# Designing a minibinder for a YokE-like PH domain

The target is a YokE-like PH domain-containing protein from Sporomusa, possibly a single domain of it. Its binding site spans several β-strands and neighbouring loops.

Target sequence: MKPYDWKKAENCFGGANIYEYRLAIKTDEVLITGLSTAGTVKYHRNFPRPFFQANLSDGTLVKGVIADSVIKVSFPQVDWEGSKKQFESFLTDLINRHPGRER

Starting binder, 67 residues: SEKMRRLARRIVERIYEVFLKMNLYGEGSEALYERDMKKLQEIYDLVKQGKVEEAEKKLEELEKEVQ

Predicted structure:
Amino acid sequence: MKPYDWKKAENCFGGANIYEYRLAIKTDEVLITGLSTAGTVKYHRNFPRPFFQANLSDGTLVKGVIADSVIKVSFPQVDWEGSKKQFESFLTDLINRHPGRER
Amino acid sequence: SEKMRRLARRIVERIYEVFLKMNLYGEGSEALYERDMKKLQEIYDLVKQGKVEEAEKKLEELEKEVQ
């Protein structure tokens, strides 16, 4: 059983393929720390709910709002299927280790 | 006022929606990301100052750019 669902998001401009992942957890500092093991994270605390964007080392881009269960993800154009598979394995590990995971 | 508080909350929700619709910025796009994030910060600063109508106008301009 996967701890997330996903769908491809439509984008009328830019042509980018954005995927929307709904997680079994709410995003928080623990998830951010996990993402930072695979890349860099820009984190903006000067809002009621902080914003984040992670630039993973393989070029995968992730963004979201703290306390939401949804994140937006863009995979590199070169071998996007491979990057998506790797990201989903990584994401599964992060969520399954998360202390707030509902069983 | 209660009306102004409701409007401010709505603007904050729209700030979140704009952030989620903005382009995802890869390596080499740092300046664009910083510029866009600065715009969102300015809008929220106006809300905090009670300048809710100014915040809404700036947010509408940014919403058009994100489309």

The target's strands present nonpolar residues such as F51, L61 and V65 among the polar K42, H44, Q53, K63 and K72, while a loop carries N46, F47, P48 and R49. The binder meets this surface with its first two helices and the loop between them.

All structures and outcomes here come from computer models, and none has been checked by experiment. Each design is made from, and compared with, the parent sequence, meaning the best one so far.

## 1. N23F

What happens when N23F puts an aromatic ring in the binder's loop?

The substitution is predicted to be severely damaging. N23 only grazes target Q53 and K63, and with phenylalanine the binder has no reliable placement. A bulky nonpolar ring may fit poorly beside these polar groups. The parent sequence stays.

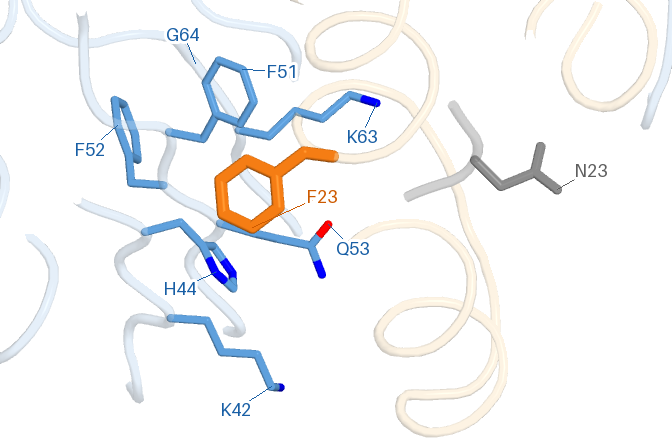
N23F overlaid on the parent's pose near target Q53 and K63, with the old side chain gray, the new one orange and target residues blue. Dashes in these pictures mark polar contacts in a single prediction; the text follows the consensus of the predictions, so the two can differ.

## 2. Y25Q/Y33I/M37Q/L40V

How does the binder fare with Y25Q/Y33I/M37Q/L40V?

Heavy damage is predicted, and the design is dropped. In the parent's helix 2, Y33 hydrogen-bonds to target H44, M37 lies against H44, F47 and F51, and L40 touches F47. The loop backbone at Y25 bonds to target Q53 and N55. No convincing complex remains, perhaps because smaller or more polar side chains cover the aromatic patch poorly.

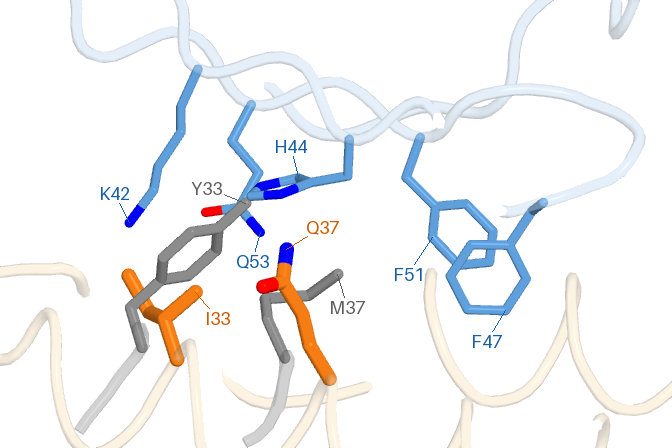
M37Q and Y33I beside target K42, H44, F47, F51 and Q53.

## 3. M37I

What does M37I alone do in helix 2?

It is predicted to be advantageous and enters the parent sequence. Methionine reaches target H44, F47 and F51, whereas isoleucine keeps only H44, so the contacts do not explain the gain. One possibility is that a less flexible nonpolar side chain costs less to hold in place.

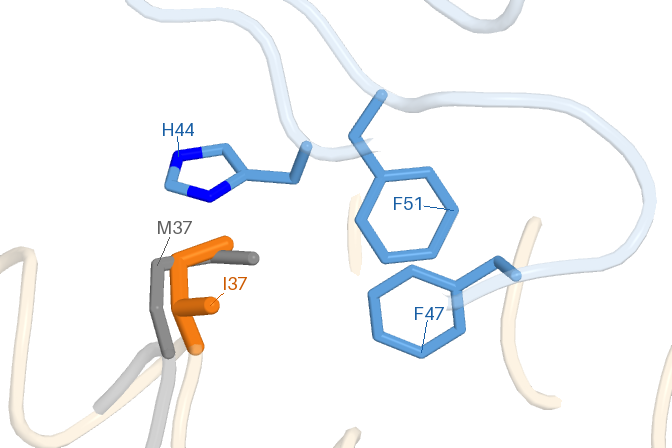
M37I with target H44, F47 and F51.

## 4. M22R

Does a positive charge in the loop, from M22R, make a difference?

Yes, it is predicted to be damaging and is not kept. Either residue hydrogen-bonds to target K63 through its backbone, but binder F19 loses contact with target G64. Charge repulsion near K63 is conceivable, though the contacts give no clear cause.

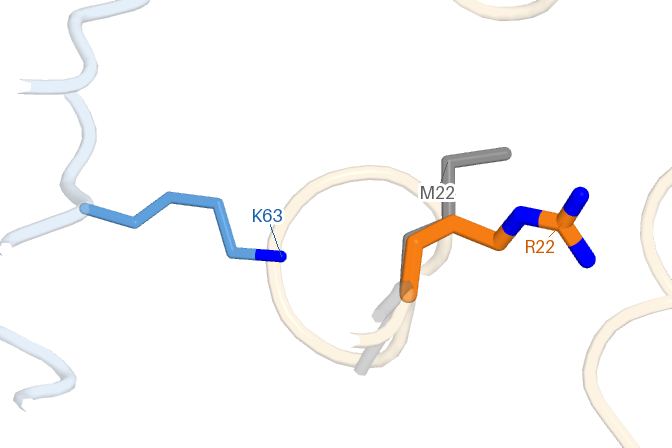
M22R next to target K63.

## 5. N23G/Y25N/L59I/Q67N

What is the effect of N23G/Y25N/L59I/Q67N?

The set is predicted to be tolerated, with no real change, so the parent sequence stands. In the loop, position 23 brushes target L61 instead of K63, and position 25 trades a backbone bond to target Q53 for contact with F13. Positions 59 and 67 stay off the interface. Gains and losses elsewhere may cancel out.

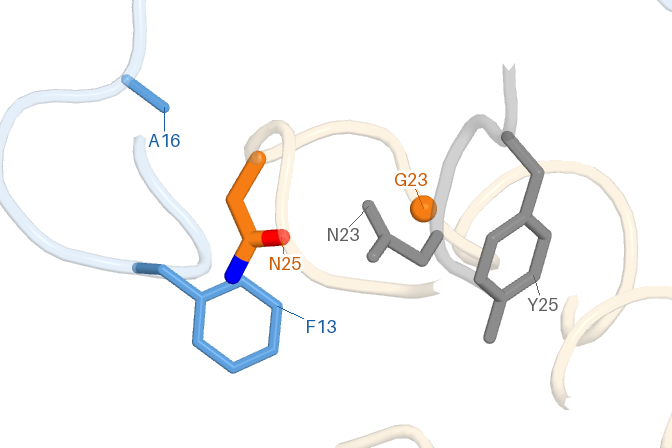
Y25N and N23G near target F13 and A16, with the parent overlaid on the new pose.

## 6. Y25S/I37M/Y44L/V66I

Where does Y25S/I37M/Y44L/V66I lead?

This design is predicted to be very damaging and is discarded. The parent's Y44, in helix 2, rests on target N46, F47 and P48, and its Y25 backbone bonds to Q53, while V66 makes no lasting contact. The variant cannot be placed with confidence. I37M undoes an earlier gain, but its share of the loss is unknown.

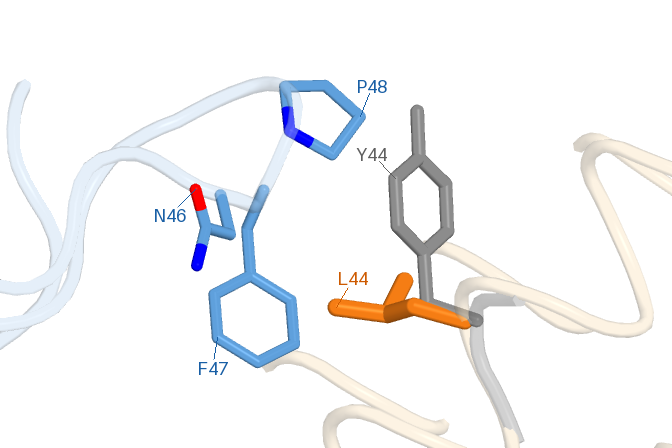
Y44L overlaid on the parent's pose beside target N46, F47 and P48.

## 7. Y16N/K21Q/I37S/Y44F

What follows from Y16N/K21Q/I37S/Y44F, spread over helices 1 and 2?

The prediction is strongly damaging, and the parent sequence is retained. Binder Y16 normally bonds to the backbone of target R49 and covers F51 and V65. I37 meets target H44, Y44 meets the F47 loop, and K21 skims K63. Small polar residues at 16 and 37 plausibly remove packing, but no dependable bound structure emerges to show this.

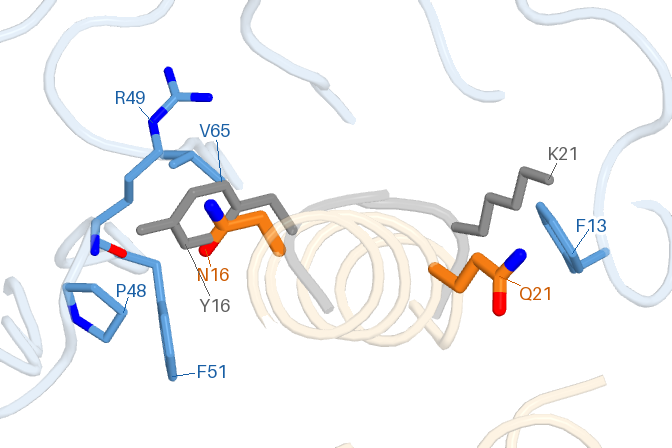
Y16N and K21Q with target F13, R49, F51 and V65.

## 8. L32E

How does L32E, an acidic substitution in helix 2, turn out?

It is predicted to be damaging and is left behind. Neither residue holds a contact with the target, although binder F19 loses its touch on target G64. The cause may lie within the binder, where leucine could support the fold.

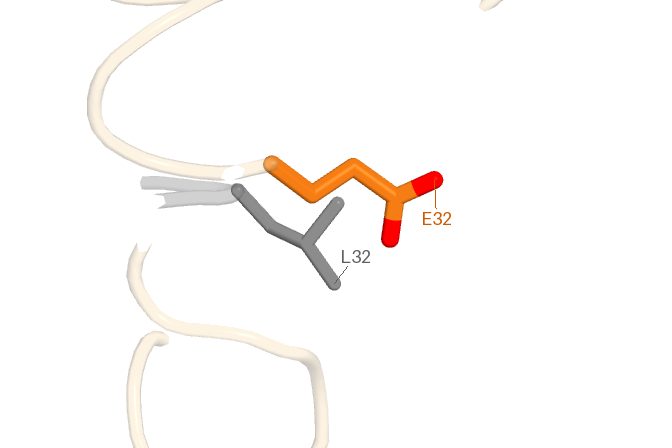
L32E, with no target residue close enough to draw.

## 9. F19D

What does F19D do to the design?

Severe damage is predicted, so phenylalanine stays. From helix 1, F19 lies across target F51, K63, G64 and V65, and its backbone bonds to K63. With aspartate, no credible binding position is found. Glycine leaves room for a ring to lie against the strand, whereas a short carboxylate would probably fill little of that space and be costly to bury.

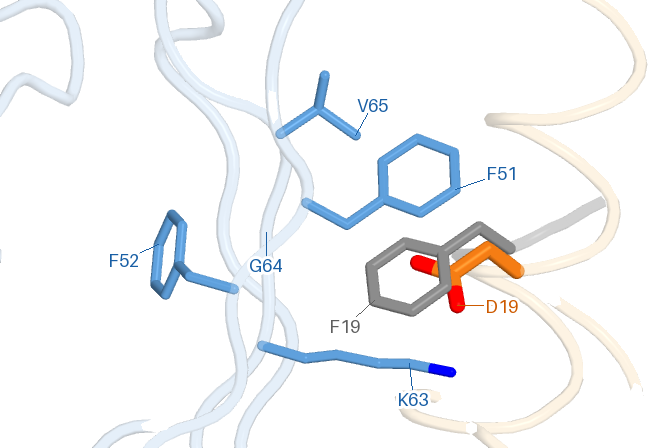
F19D overlaid on the parent's pose at target F51, K63, G64 and V65.

## 10. L20F

What comes of enlarging the next helix 1 residue with L20F?

The substitution is predicted to be tolerated but brings no clear benefit, and is not adopted. Leucine touches target G64 and V65, and phenylalanine adds K63 and K72. Other contacts rearrange, and losses such as binder I15 with target F51 and binder L24 with target L61 may offset the gains.

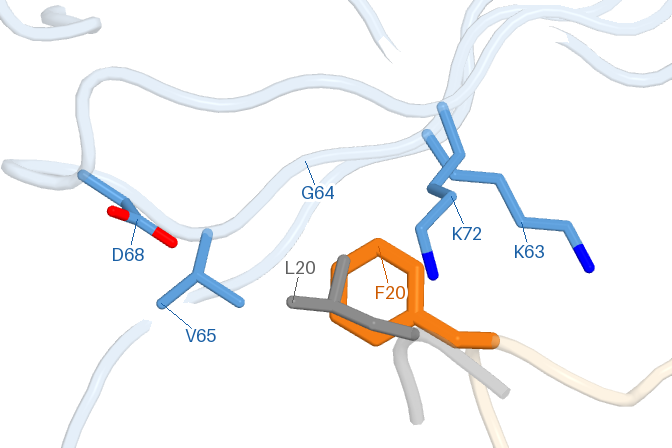
L20F against target K63, G64, V65 and K72.

## 11. L40Q

How does helix 2 respond to the polar substitution L40Q?

The change is predicted to be damaging, and leucine remains. L40 contacts target F47 and F51 in this parent, while glutamine keeps only F47. Binder I37 picks up F51 as I15 loses it. An amide is probably a poorer partner for these rings than a hydrocarbon.

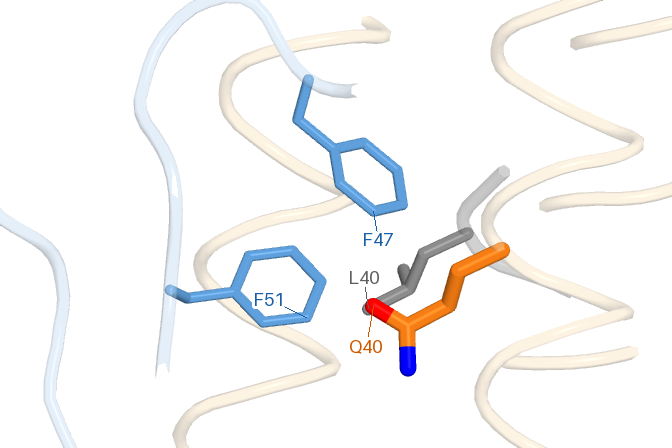
L40Q beside target F47 and F51.

## 12. L20F/M22R/E27P/Y44M

What happens when L20F/M22R/E27P/Y44M are made together?

The combination is predicted to be advantageous and becomes the parent sequence. F20 again extends to target K63 and K72, R22 keeps the backbone bond to K63, and M44 holds F47 and P48 while giving up N46. P27 has no stable target contact but might stiffen the loop. Binder F19 gains target F52 and Q53, and N23 gains L61, though some helix 1 contacts lapse.

Alone, L20F is neutral and M22R damaging, so single results would not have foretold this one, and this comparison cannot assign the credit.

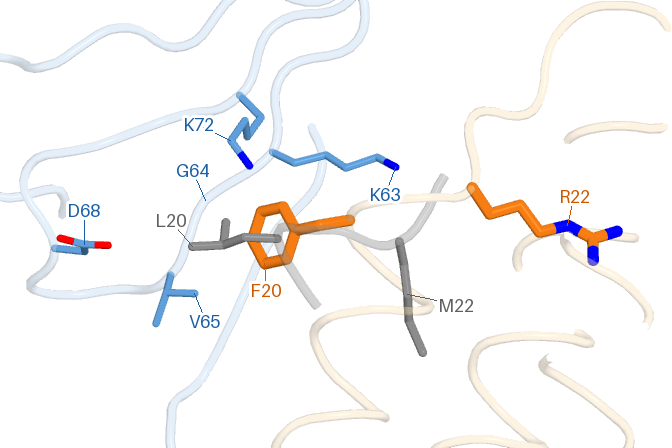
L20F and M22R with target K63, G64, V65 and K72.

## 13. F20L

In this new background, what does the reversal F20L do?

It is predicted to be highly damaging, so F20 is kept. Leucine retains target V65 but loses K63, G64 and K72. Binder N23 also releases target L61 and K63, and F19 leaves Q53. The ring therefore matters here, although it makes little difference in design 10, perhaps because the altered loop now depends on it.

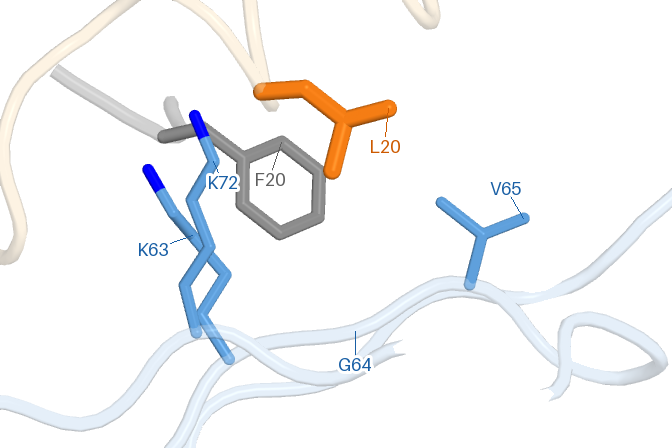
F20L against target K63, G64, V65 and K72.

## 14. K38R

Does exchanging basic residues in helix 2, with K38R, matter?

Hardly: it is predicted to be tolerated, and the parent sequence is unchanged. Neither side chain engages the target steadily, and both are positively charged and comfortable in a helix.

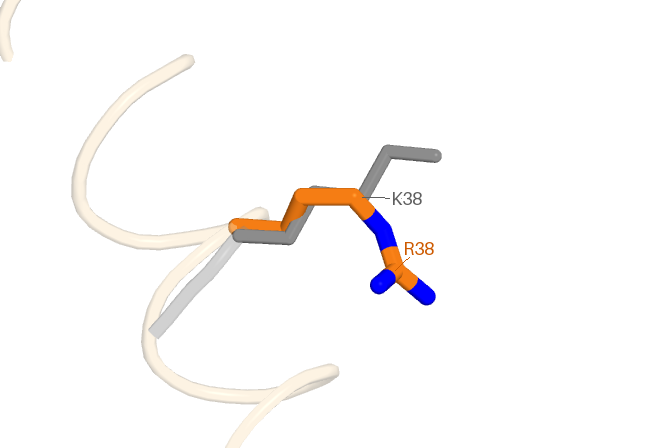
K38R, with no target residue near enough to show.

## 15. L24F

What is the result of placing a ring in the loop with L24F?

A strongly damaging effect is predicted, and the substitution is rejected. L24 now only brushes target L61, whereas phenylalanine reaches I18, K63, K72 and S74. Meanwhile, binder N23 loses target L61 and its hydrogen bond to K63, and F19 loses Q53. The same losses accompany F20L, suggesting that the new contacts displace more useful ones.

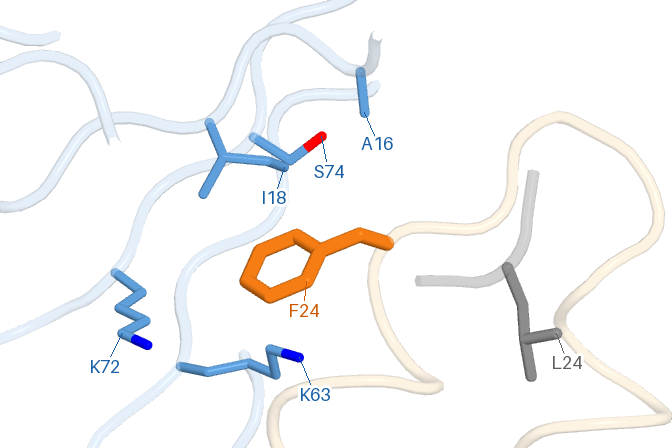
L24F near target I18, K63, K72 and S74, with the parent overlaid on the new pose.

## 16. R22M/N23D/Y25S/I37M

How does R22M/N23D/Y25S/I37M compare with its parent?

It is predicted to be damaging and goes no further. The parent's N23 and Y25 both lean on target L61 and hydrogen-bond to K63 and S74 respectively, while D23 and S25 do neither. M22 keeps the backbone bond to target K63, and M37 adds F47. The lost loop contacts and the return to M37 could both contribute.

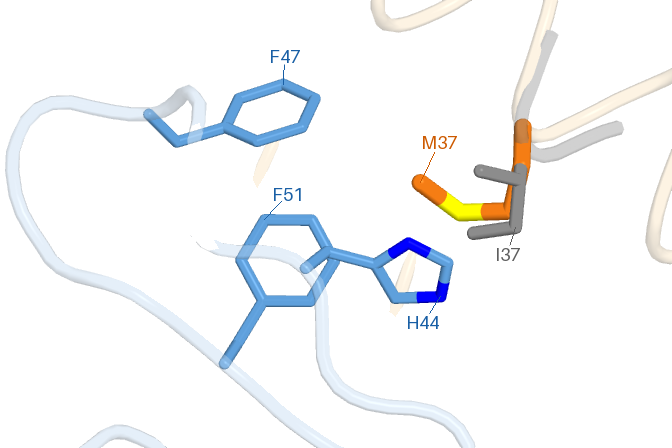
I37M with target H44, F47 and F51.

## 17. G28I

What happens when G28I gives a loop glycine a branched side chain?

The predicted effect is damaging, so glycine stays. Position 28 has no persistent target contact either way, yet binder R22 and N23 lose their hydrogen bonds to target K63, N23 bonds to Q53 instead, and Y25 leaves L61. Glycine may permit a backbone turn that isoleucine resists.

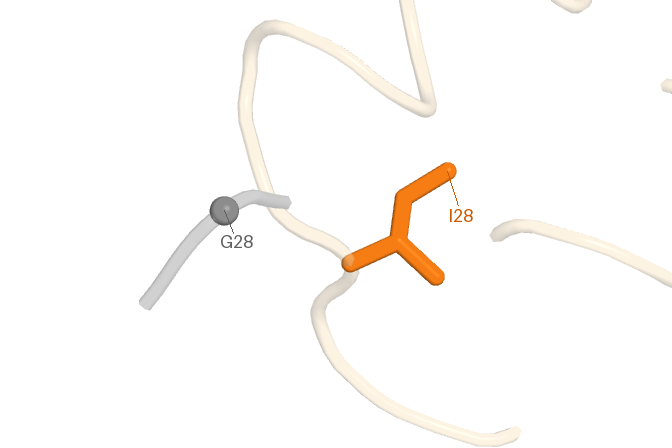
G28I, with the parent overlaid on the new pose and no target residue close enough to draw.

## 18. F20W/N23G/D36R/M44Y

What does F20W/N23G/D36R/M44Y produce?

The set is predicted to be very damaging and is not carried forward. W20 touches the same target residues as F20, Y44 regains target N46, and position 36 stays off the interface. However, the binder shifts on the target, G23 lacks asparagine's contacts with L61 and K63, and R22 loses its bond to K63. Tryptophan's bulk or a looser loop could be responsible, but neither is tested alone.

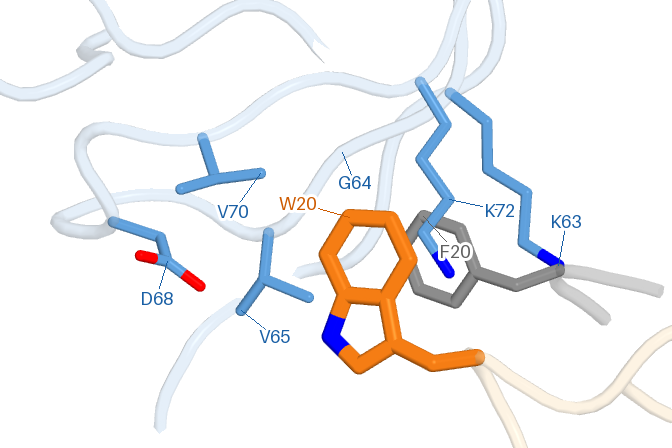
F20W among target K63, G64, V65 and K72.

## What the target wants from a binder

The best overall is design 12, which carries L20F/M22R/E27P/M37I/Y44M relative to the start. It is predicted to be far better than the starting binder, with a confidently modelled interface.

Final sequence: SEKMRRLARRIVERIYEVFFKRNLYGPGSEALYERDIKKLQEIMDLVKQGKVEEAEKKLEELEKEVQ

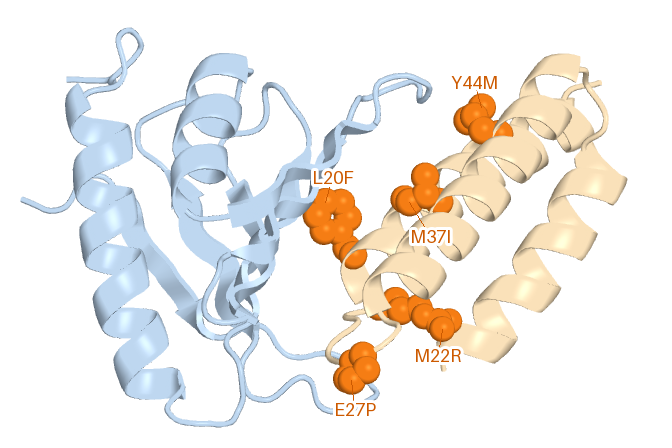
The final complex, with the target pale blue, the binder pale orange and side chains that differ from the start as orange spheres.

In helix 1, the predictions favor aromatic side chains against the target's strands: Y16 at target R49 and F51, F19 across F51, F52, Q53 and K63, and F20 over K63, G64, V65 and K72. Single substitutions support F19 and, in the final background, F20.

In helix 2, they favor nonpolar cover for target H44, F47, P48 and F51, with isoleucine at 37 and leucine at 40, while methionine is acceptable at 44. Binder Y33 hydrogen-bonds to target H44, and E30 and E34 form salt bridges with target K42, although these are not individually tested.

The favored loop bonds to target K63 through the backbone of residue 22 and through N23, places Y25 by target L61 and S74, and keeps glycine at 28. The predictions argue against phenylalanine at binder positions 23 or 24, acidic residues at 19 or 32, and a polar residue at 40. Extra contacts alone do not make a better design, and a substitution's predicted value can depend on the sequence around it.